# Reading substitutions in a nanobody against a YCII-related protein

A helical glutamine on the target, a YCII-related domain-containing protein from Pseudomonadota, sits where the starting nanobody's framework and CDR3 loop meet. CDR2 lies along a neighboring helix, while the tip of CDR3 reaches a target loop. All structures and binding effects described here are computed, and none has been measured.

Target: MPWMVETYDKFDCAELRNRIRPAHLDYLEAHKGILLACGAKIDDEGKTASGGLYLLDLETREDAQSFIEQDPFYQEGLFARVFVTRWRKAYLNGFNTLNED

Starting nanobody: EVQLVESGGGLVQAGGSLRLSCAASGFTVGTSPMTWYRQAPGKEREWVAAIYPRGSTLYADSVKGRFTISRDNSKNTVYLQMNSLKPEDTAVYYCNVLIPVSRGRLKHYWGQGTQVTVSS

Predicted structure:
């Protein structure tokens, strides 16, 4: 059922990411009911984001695609690549979810 | 049922202004992202501007500085103020909301659109 969206920023776009981030967070808050998890991929120093990972509680690829296409980061052209992949949850927040159907 | 009704389109000379309205029913405008799109003949629908529940706004590069999106929550309505209009702004303008309709499903709702024609 869930879908994973993985994004990769274009090179040298940290200033664009920072400028758009308030709108991006506003968008995420509006849709928090479908977010199993969401976060930025950051370097080892914790300073620079290069993309994101979204785990969406949505039934179809088309719905996941619609969601990411309205993300402010997508609309402002931040992402070089976007991958949408069906995801099976096994553990979420430390709980075994393998028996949930 | 969720419905969106656009209005305010028309014929205007280049350099002119129009204000589009999107009256919403079936949901509260301030609780969901709202977006304007446009579609010119023979072209794909393109994103124009968005407003988010906490007040952030975004604009396509082609309209930045000329268009302003806003909302009036008391009227459940979103607006697009279009200034310094150019012939390339000629299109049918649609408002859109993407909201949950059942567990695990999101749906786009679109209005029927309003025609904007900018003459040279």
């Amino acid at each position: 059922m869930p879908w994973m969206v993985e994004t990769y920023d274009k090179f040298d776009c940290a200033e664009l990411r920072n400028r758009i981030r308030p709108a991006h967070l506003d968008y995420l808050e509006a849709h928090k009911g479908i977010l199993l998890a969401c976060g930025a991929k950051i370097d080892d120093e914790g300073k620079t984001a290069s993309g994101g990972l979204y785990l969406l509680d949505l039934e179809t690829r088309e719905d996941a695609q619609s969601f990411i296409e309205q993300d402010p980061f997508y609309q402002e052209g931040l992402f070089a690549r976007v991958f949408v992949t069906r995801w099976r949850k096994a553990y979420l927040n430390g709980f075994n979810t393998l028996n949930e159907d | 049922e969720v419905q969106l009704v656009e209005s305010g389109g028309g014929l205007v000379q280049a350099g002119g202004s129009l204000r589009l309205s999107c009256a919403a029913s079936g949901f509260t405008v301030g609780t969901s992202p709202m977006t304007w799109y446009r579609q010119a003949p023979g072209k794909e629908r393109e994103w124009v501007a968005a407003i988010y529940p906490r007040g952030s706004t975004l604009y396509a590069d082609s309209v930045k500085g000329r268009f302003t999106i806003s909302r009036d929550n008391s009227k459940n309505t979103v607006y697009l103020q279009m200034n310094s209009l150019k012939p390339e702004d000629t299109a049918v303008y649609y408002c859109n909301v993407l909201i949950p309709v059942s567990r695990g499903r999101l749906k786009h709702y679109w209005g029927q659109g309003t025609q904007v024609t900018v003459s040279s």

Numbering runs sequentially along each chain, without an antibody scheme. Each variant is compared with the baseline, the best design so far. Substitutions are always in the binder and come in pairs, so their individual effects remain inferences.

## S56G and L98M

What follows from glycine in CDR2 and methionine in CDR3?

Result: Predicted affinity is much lower, and the starting design remains the baseline. G56 gives up serine's contact with target A23. M98 leaves target S66 and Q70 for Y27, H31 and F67, and binder Y52 loses its hydrogen bond to target Q75. The new contacts apparently cannot repay these losses.

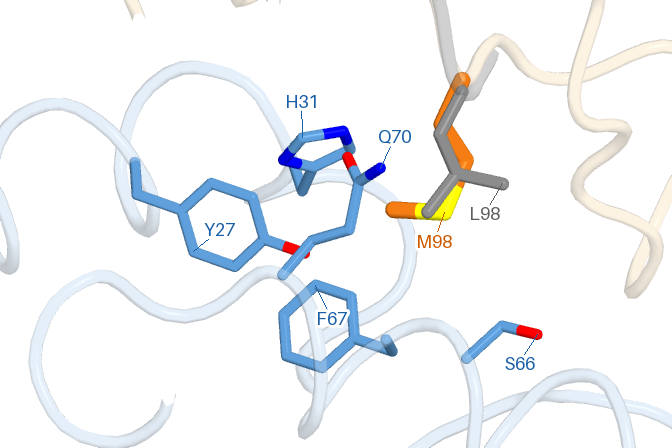
L98M is shown near target Y27, H31, S66, F67 and Q70, with the old side chain gray, the new one orange and target residues blue. Dashes in these pictures mark polar contacts in a single prediction; the text follows the consensus of the predictions, so the two can differ.

## S32A and G104S

How do small changes in CDR1 and CDR3 fare?

Result: The pair is expected to hurt and is dropped. Position 32 has no stable contact either way. S104 keeps glycine's backbone hydrogen bond with target E59 and adds contact with target L58, while binder L98 leaves target S66. These shifts do not clearly explain the decline.

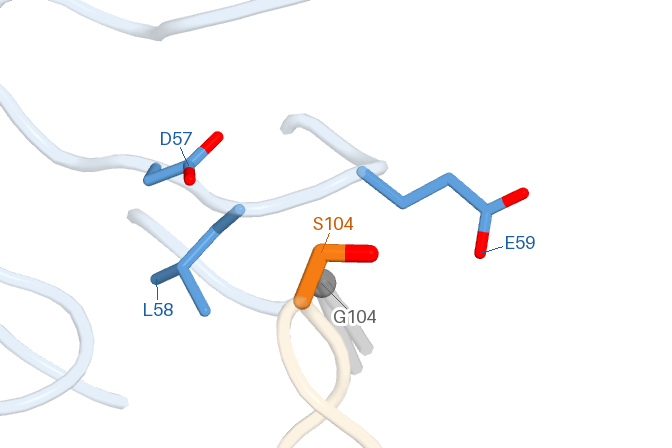
G104S is shown with target D57, L58 and E59.

## S56N and G104R

What do asparagine in CDR2 and arginine in CDR3 do?

Result: Predicted affinity is higher, and this variant becomes the baseline. N56 keeps contact with target A23, reaches P22 and hydrogen-bonds to D26. R104 retains the backbone bond with target E59, adding a salt bridge to D57 and hydrogen bonds to the backbones of target M1 and L58. A long, positive side chain plausibly suits this acidic loop. Meanwhile, binder R54 switches its salt bridge from target D26 to E29.

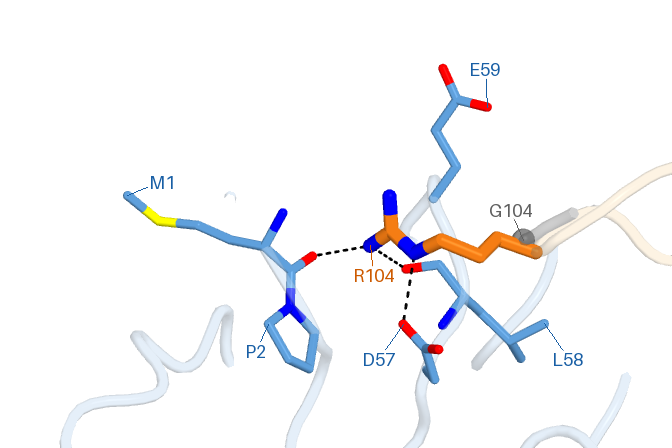
G104R is shown with target M1, P2, D57, L58 and E59.

## P53V and N56D

How does CDR2 respond to valine and aspartate?

Result: This combination is expected to hurt, so the baseline stands. V53 trades proline's contact with target A30 for a backbone hydrogen bond to D26. D56 puts a negative charge beside target D26, where asparagine made a hydrogen bond, so repulsion is a likely contributor. Binder R54 also loses its bridge to target E29.

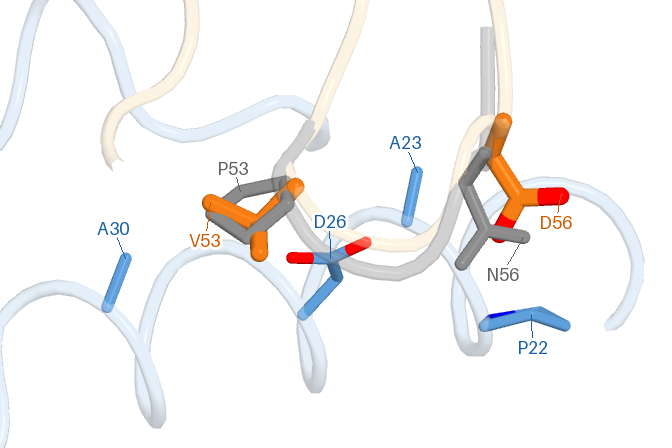
N56D and P53V are shown with target P22, A23, D26 and A30.

## R104I and L106M

What happens with isoleucine and methionine in CDR3?

Result: Predicted affinity falls sharply, and neither is kept. I104 still touches target D57 but cannot supply arginine's salt bridge or side-chain hydrogen bonds. L106 lay against target L58 and F67, with its backbone bonded to D63. Methionine keeps only L58 of these, turning toward target H31 and I34.

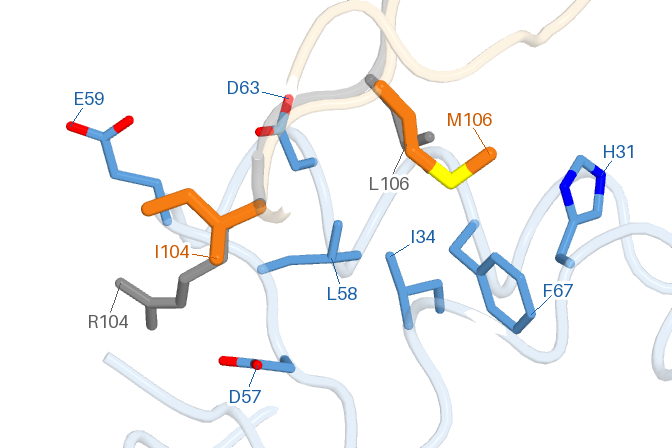
R104I and L106M are shown with target H31, I34, D57, L58, E59, D63 and F67.

## T31I and R103S

What comes of isoleucine in CDR1 and serine in CDR3?

Result: Predicted affinity is essentially unchanged, and the baseline is retained. Either residue at 31 only grazes target A30. S103 loses arginine's salt bridge to target D57, which may be dispensable because binder R104 pairs with the same aspartate.

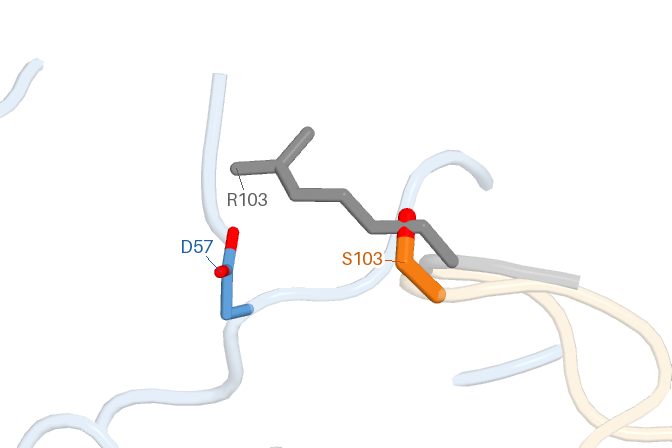
R103S is shown with target D57.

## Y52I and R104S

How do smaller side chains in CDR2 and CDR3 compare?

Result: Lower affinity is predicted, so both are set aside. Y52 spans target A23, D26, Y27 and P72, whereas isoleucine, lacking the broad ring, reaches only D26 and Y27. S104 gains a hydrogen bond to target E59 but forfeits the D57 salt bridge and the bonds to the target's M1 and L58 backbones.

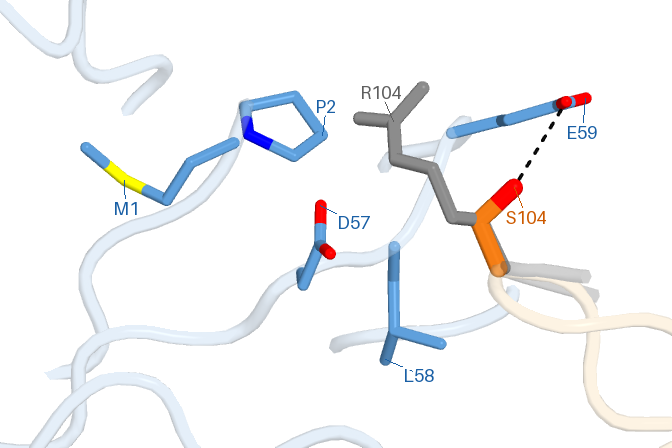
R104S is shown with target M1, P2, D57, L58 and E59.

## R105H and H108D

What do histidine and aspartate bring to CDR3?

Result: Together they are expected to hurt, and the baseline holds. H105, shorter and mostly neutral, replaces the salt bridge to target D63 with a hydrogen bond. D108 hydrogen-bonds to target Q70, which histidine rested against, but binder Y37 loses its own bond to Q70. The bridge from binder K64 to target E76 also disappears.

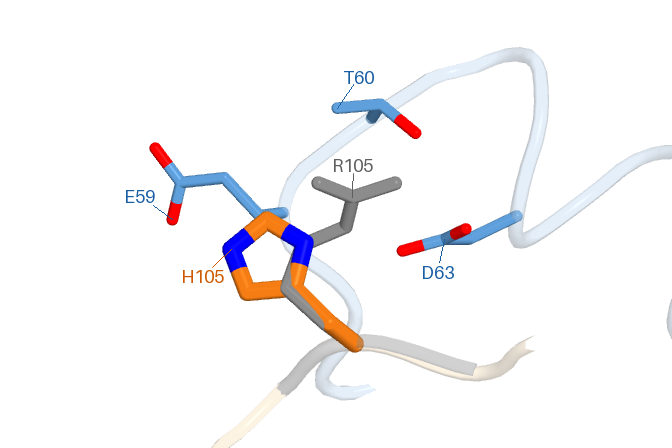
R105H is shown with target E59, T60 and D63.

## P53R and L106Y

What is the effect of larger residues in CDR2 and CDR3?

Result: Predicted affinity is far lower, and the variant is discarded. It has no reliably modelled binding position, so new contacts cannot be read. Crowding is conceivable where P53 met target A30 or where L106 met target L58 and F67.

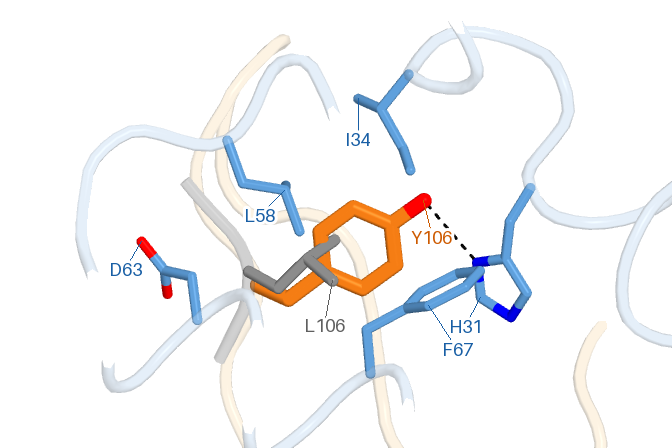
L106Y is shown with target H31, I34, L58, D63 and F67.

## L98H and R104F

How does CDR3 fare with aromatic rings at these positions?

Result: Predicted affinity drops, leaving the baseline in place. H98 preserves leucine's contacts with target S66 and Q70 and adds a backbone hydrogen bond to H31. F104 lies against target D57 and L58 but has no charge for a salt bridge. Hydrogen bonds from binder N96 to target Q70 and from binder L106 to target D63 are also lost.

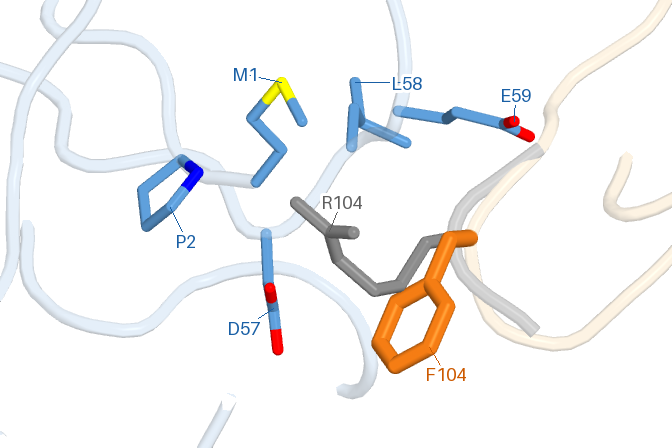
R104F is shown with target M1, P2, D57, L58 and E59.

## R54D and L58H

What follows from aspartate and histidine in CDR2?

Result: The pair is expected to hurt greatly and is rejected. The complex is too uncertain to assign contacts. Aspartate might be repelled by target D26 and E29, which R54 touched. Histidine may also suit the largely nonpolar patch of target I20, A23 and P72 less well than binder L58 does.

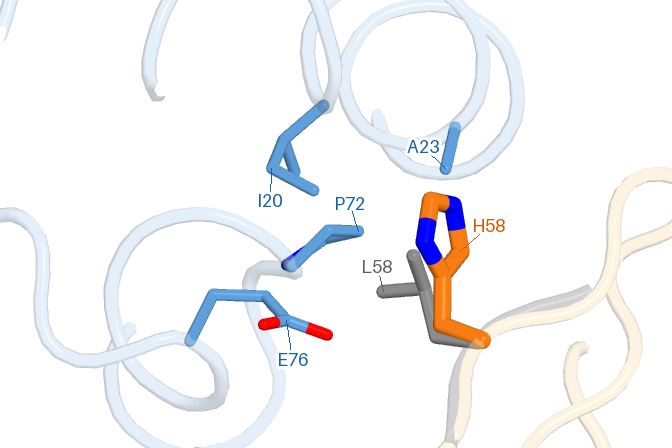
L58H, with the variant laid onto the earlier design's pose, is shown with target I20, A23, P72 and E76.

## R54H and L58F

How do histidine and phenylalanine compare at those CDR2 positions?

Result: Much lower affinity is predicted, and the baseline stays. H54 hydrogen-bonds to target D26 but loses E29. F58 keeps target I20, A23 and E76 while losing P72. Binder P33 and P53 both leave target A30, suggesting that the rings shift how the nanobody sits.

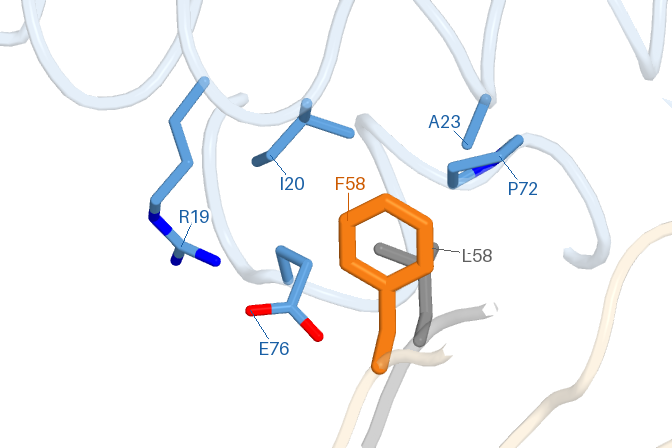
L58F is shown with target R19, I20, A23, P72 and E76.

## L98N and L106F

What happens when these CDR3 leucines become asparagine and phenylalanine?

Result: Predicted affinity is lower, so both leucines remain. The polar N98 leaves target S66 and Q70 and only brushes H31. F106 keeps target L58 and gains H31 and I34, but loses F67 and the backbone bond to D63. Both changes thus loosen contact with the same target helix.

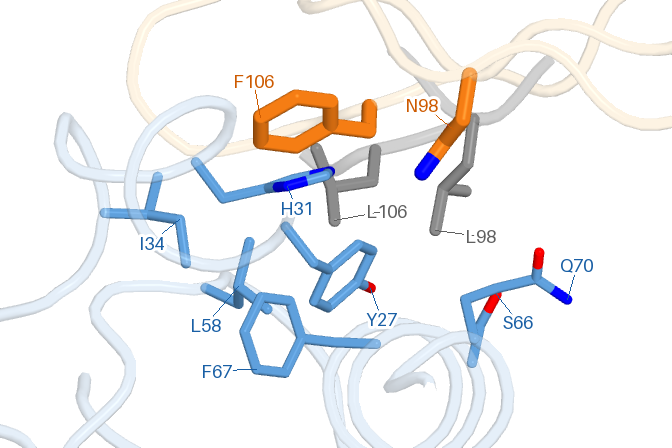
L106F and L98N are shown with target Y27, H31, I34, L58, S66, F67 and Q70.

## G55N and L106D

What do asparagine in CDR2 and aspartate in CDR3 change?

Result: They are expected to hurt substantially and are not carried forward. N55, like glycine, scarcely meets target D26. D106 hydrogen-bonds to target H31 and keeps L58, but loses F67 and the D63 bond. Placing a charge among nonpolar side chains is probably costly.

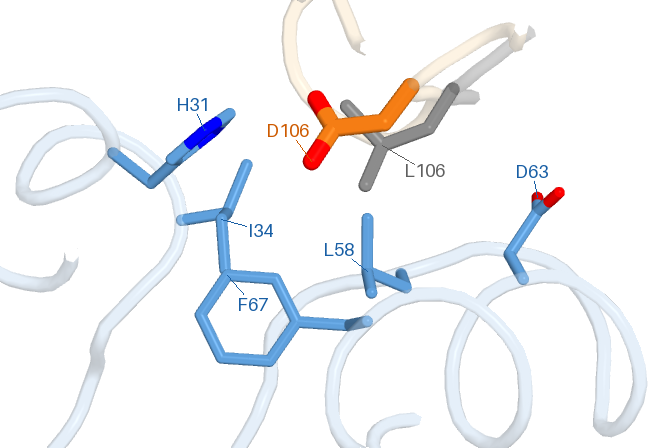
L106D is shown with target H31, I34, L58, D63 and F67.

## T31N and L106F

How does phenylalanine in CDR3 fare alongside asparagine in CDR1?

Result: Predicted affinity declines, and the baseline is unchanged. N31 loses threonine's marginal contact with target A30. F106 keeps the backbone bond to target D63 this time, yet still exchanges F67 for H31 and I34. With so little changing at 31, the lost F67 contact is a reasonable suspect.

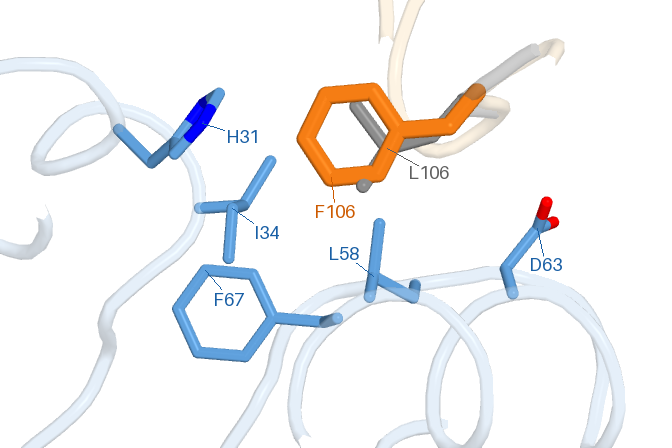
L106F is shown with target H31, I34, L58, D63 and F67.

## P33R and R104S

What comes of adding an arginine to CDR1 and removing one from CDR3?

Result: A large loss of affinity is predicted, so neither is adopted. R33 keeps target Y27, leaves A30 and hydrogen-bonds to Q70 and Q75, while binder N96 loses its bond to Q70. S104 gives up the salt bridge to target D57. Binder Y52 and L58 also lose target A23 and I20, respectively, suggesting that CDR2 is disturbed.

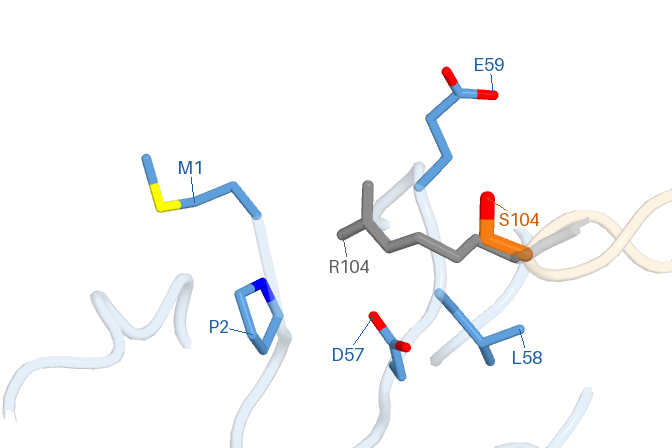
R104S is shown with target M1, P2, D57, L58 and E59.

## R54Q and P100R

What is the effect of glutamine in CDR2 and arginine in CDR3?

Result: The pair is expected to help and forms the new baseline. Q54 loses the salt bridge to target E29 but keeps its contact and backbone bond with D26. Where P100 had no lasting contact, arginine lies against target G33 and I34 and hydrogen-bonds to the G33 backbone. This added reach plausibly outweighs the lost bridge.

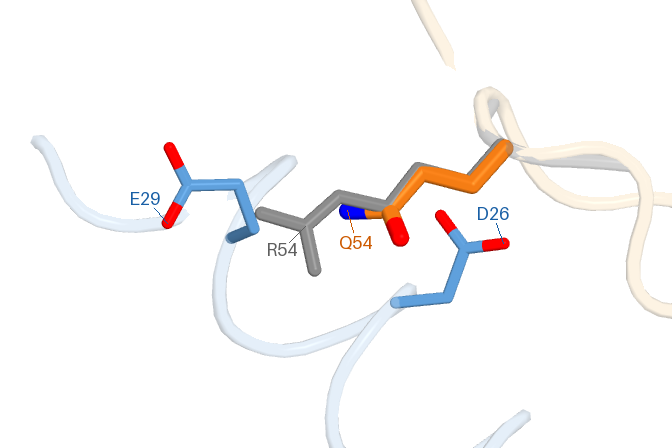
R54Q is shown with target D26 and E29.

## R100S and R105N

How do short polar residues compare with these CDR3 arginines?

Result: Predicted affinity is much lower, so both arginines stay. S100 no longer reaches target G33 or I34. N105 hydrogen-bonds to target E59 but loses the D63 salt bridge, and binder K64 loses its bridge to target E76. Length and charge both appear useful here.

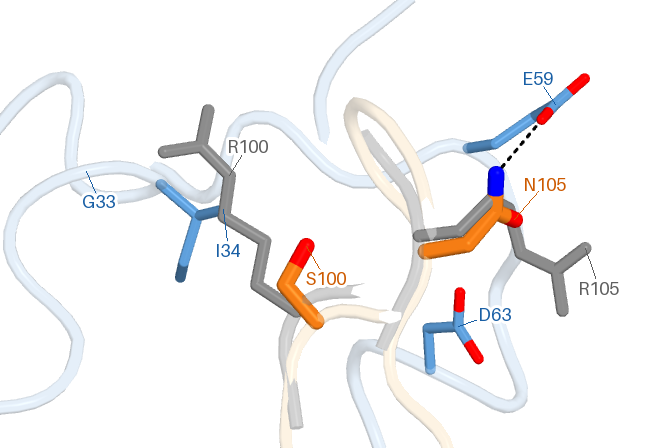
R105N and R100S are shown with target G33, I34, E59 and D63.

## The resulting design

The best design carries R54Q, S56N, P100R and G104R. Its predicted affinity is far higher than that of the starting nanobody, and its interface is modelled with confidence.

Final nanobody: EVQLVESGGGLVQAGGSLRLSCAASGFTVGTSPMTWYRQAPGKEREWVAAIYPQGNTLYADSVKGRFTISRDNSKNTVYLQMNSLKPEDTAVYYCNVLIRVSRRRLKHYWGQGTQVTVSS

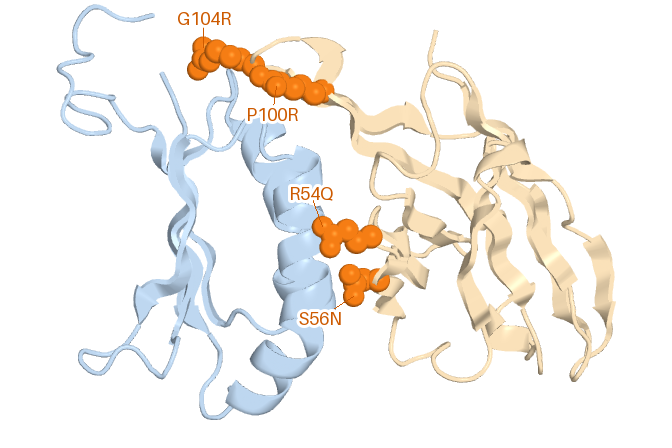
The whole final complex is shown with the target pale blue, the binder pale orange and side chains that differ from the start as orange spheres.

## What this target wants

The predictions favor long, positive CDR3 side chains: R104 at target D57, R105 at target D63 and R100 reaching the backbone of target G33. Binder positions 31 and 103 appear more tolerant.

They also favor closely fitted nonpolar residues. Binder L106 meets target L58 and F67, and every modelled replacement with readable contacts loses F67. Binder L98 rests on target S66 and Q70, and binder L58 covers target I20 and P72. The ring of binder Y52 spans target A23, Y27 and P72, with binder P33 and P53 against target A30.

Beside target D26, the favored design uses neutral amides, Q54 and N56. It also preserves hydrogen bonds from binder Y37 and N96 to target Q70, and the salt bridge from binder K64 to target E76.

The predictions argue against acidic residues near target D26, charge or rings at binder 106, rings at binder 58, and arginine in place of binder P33 or P53. New contacts that come at the expense of established ones generally fare poorly.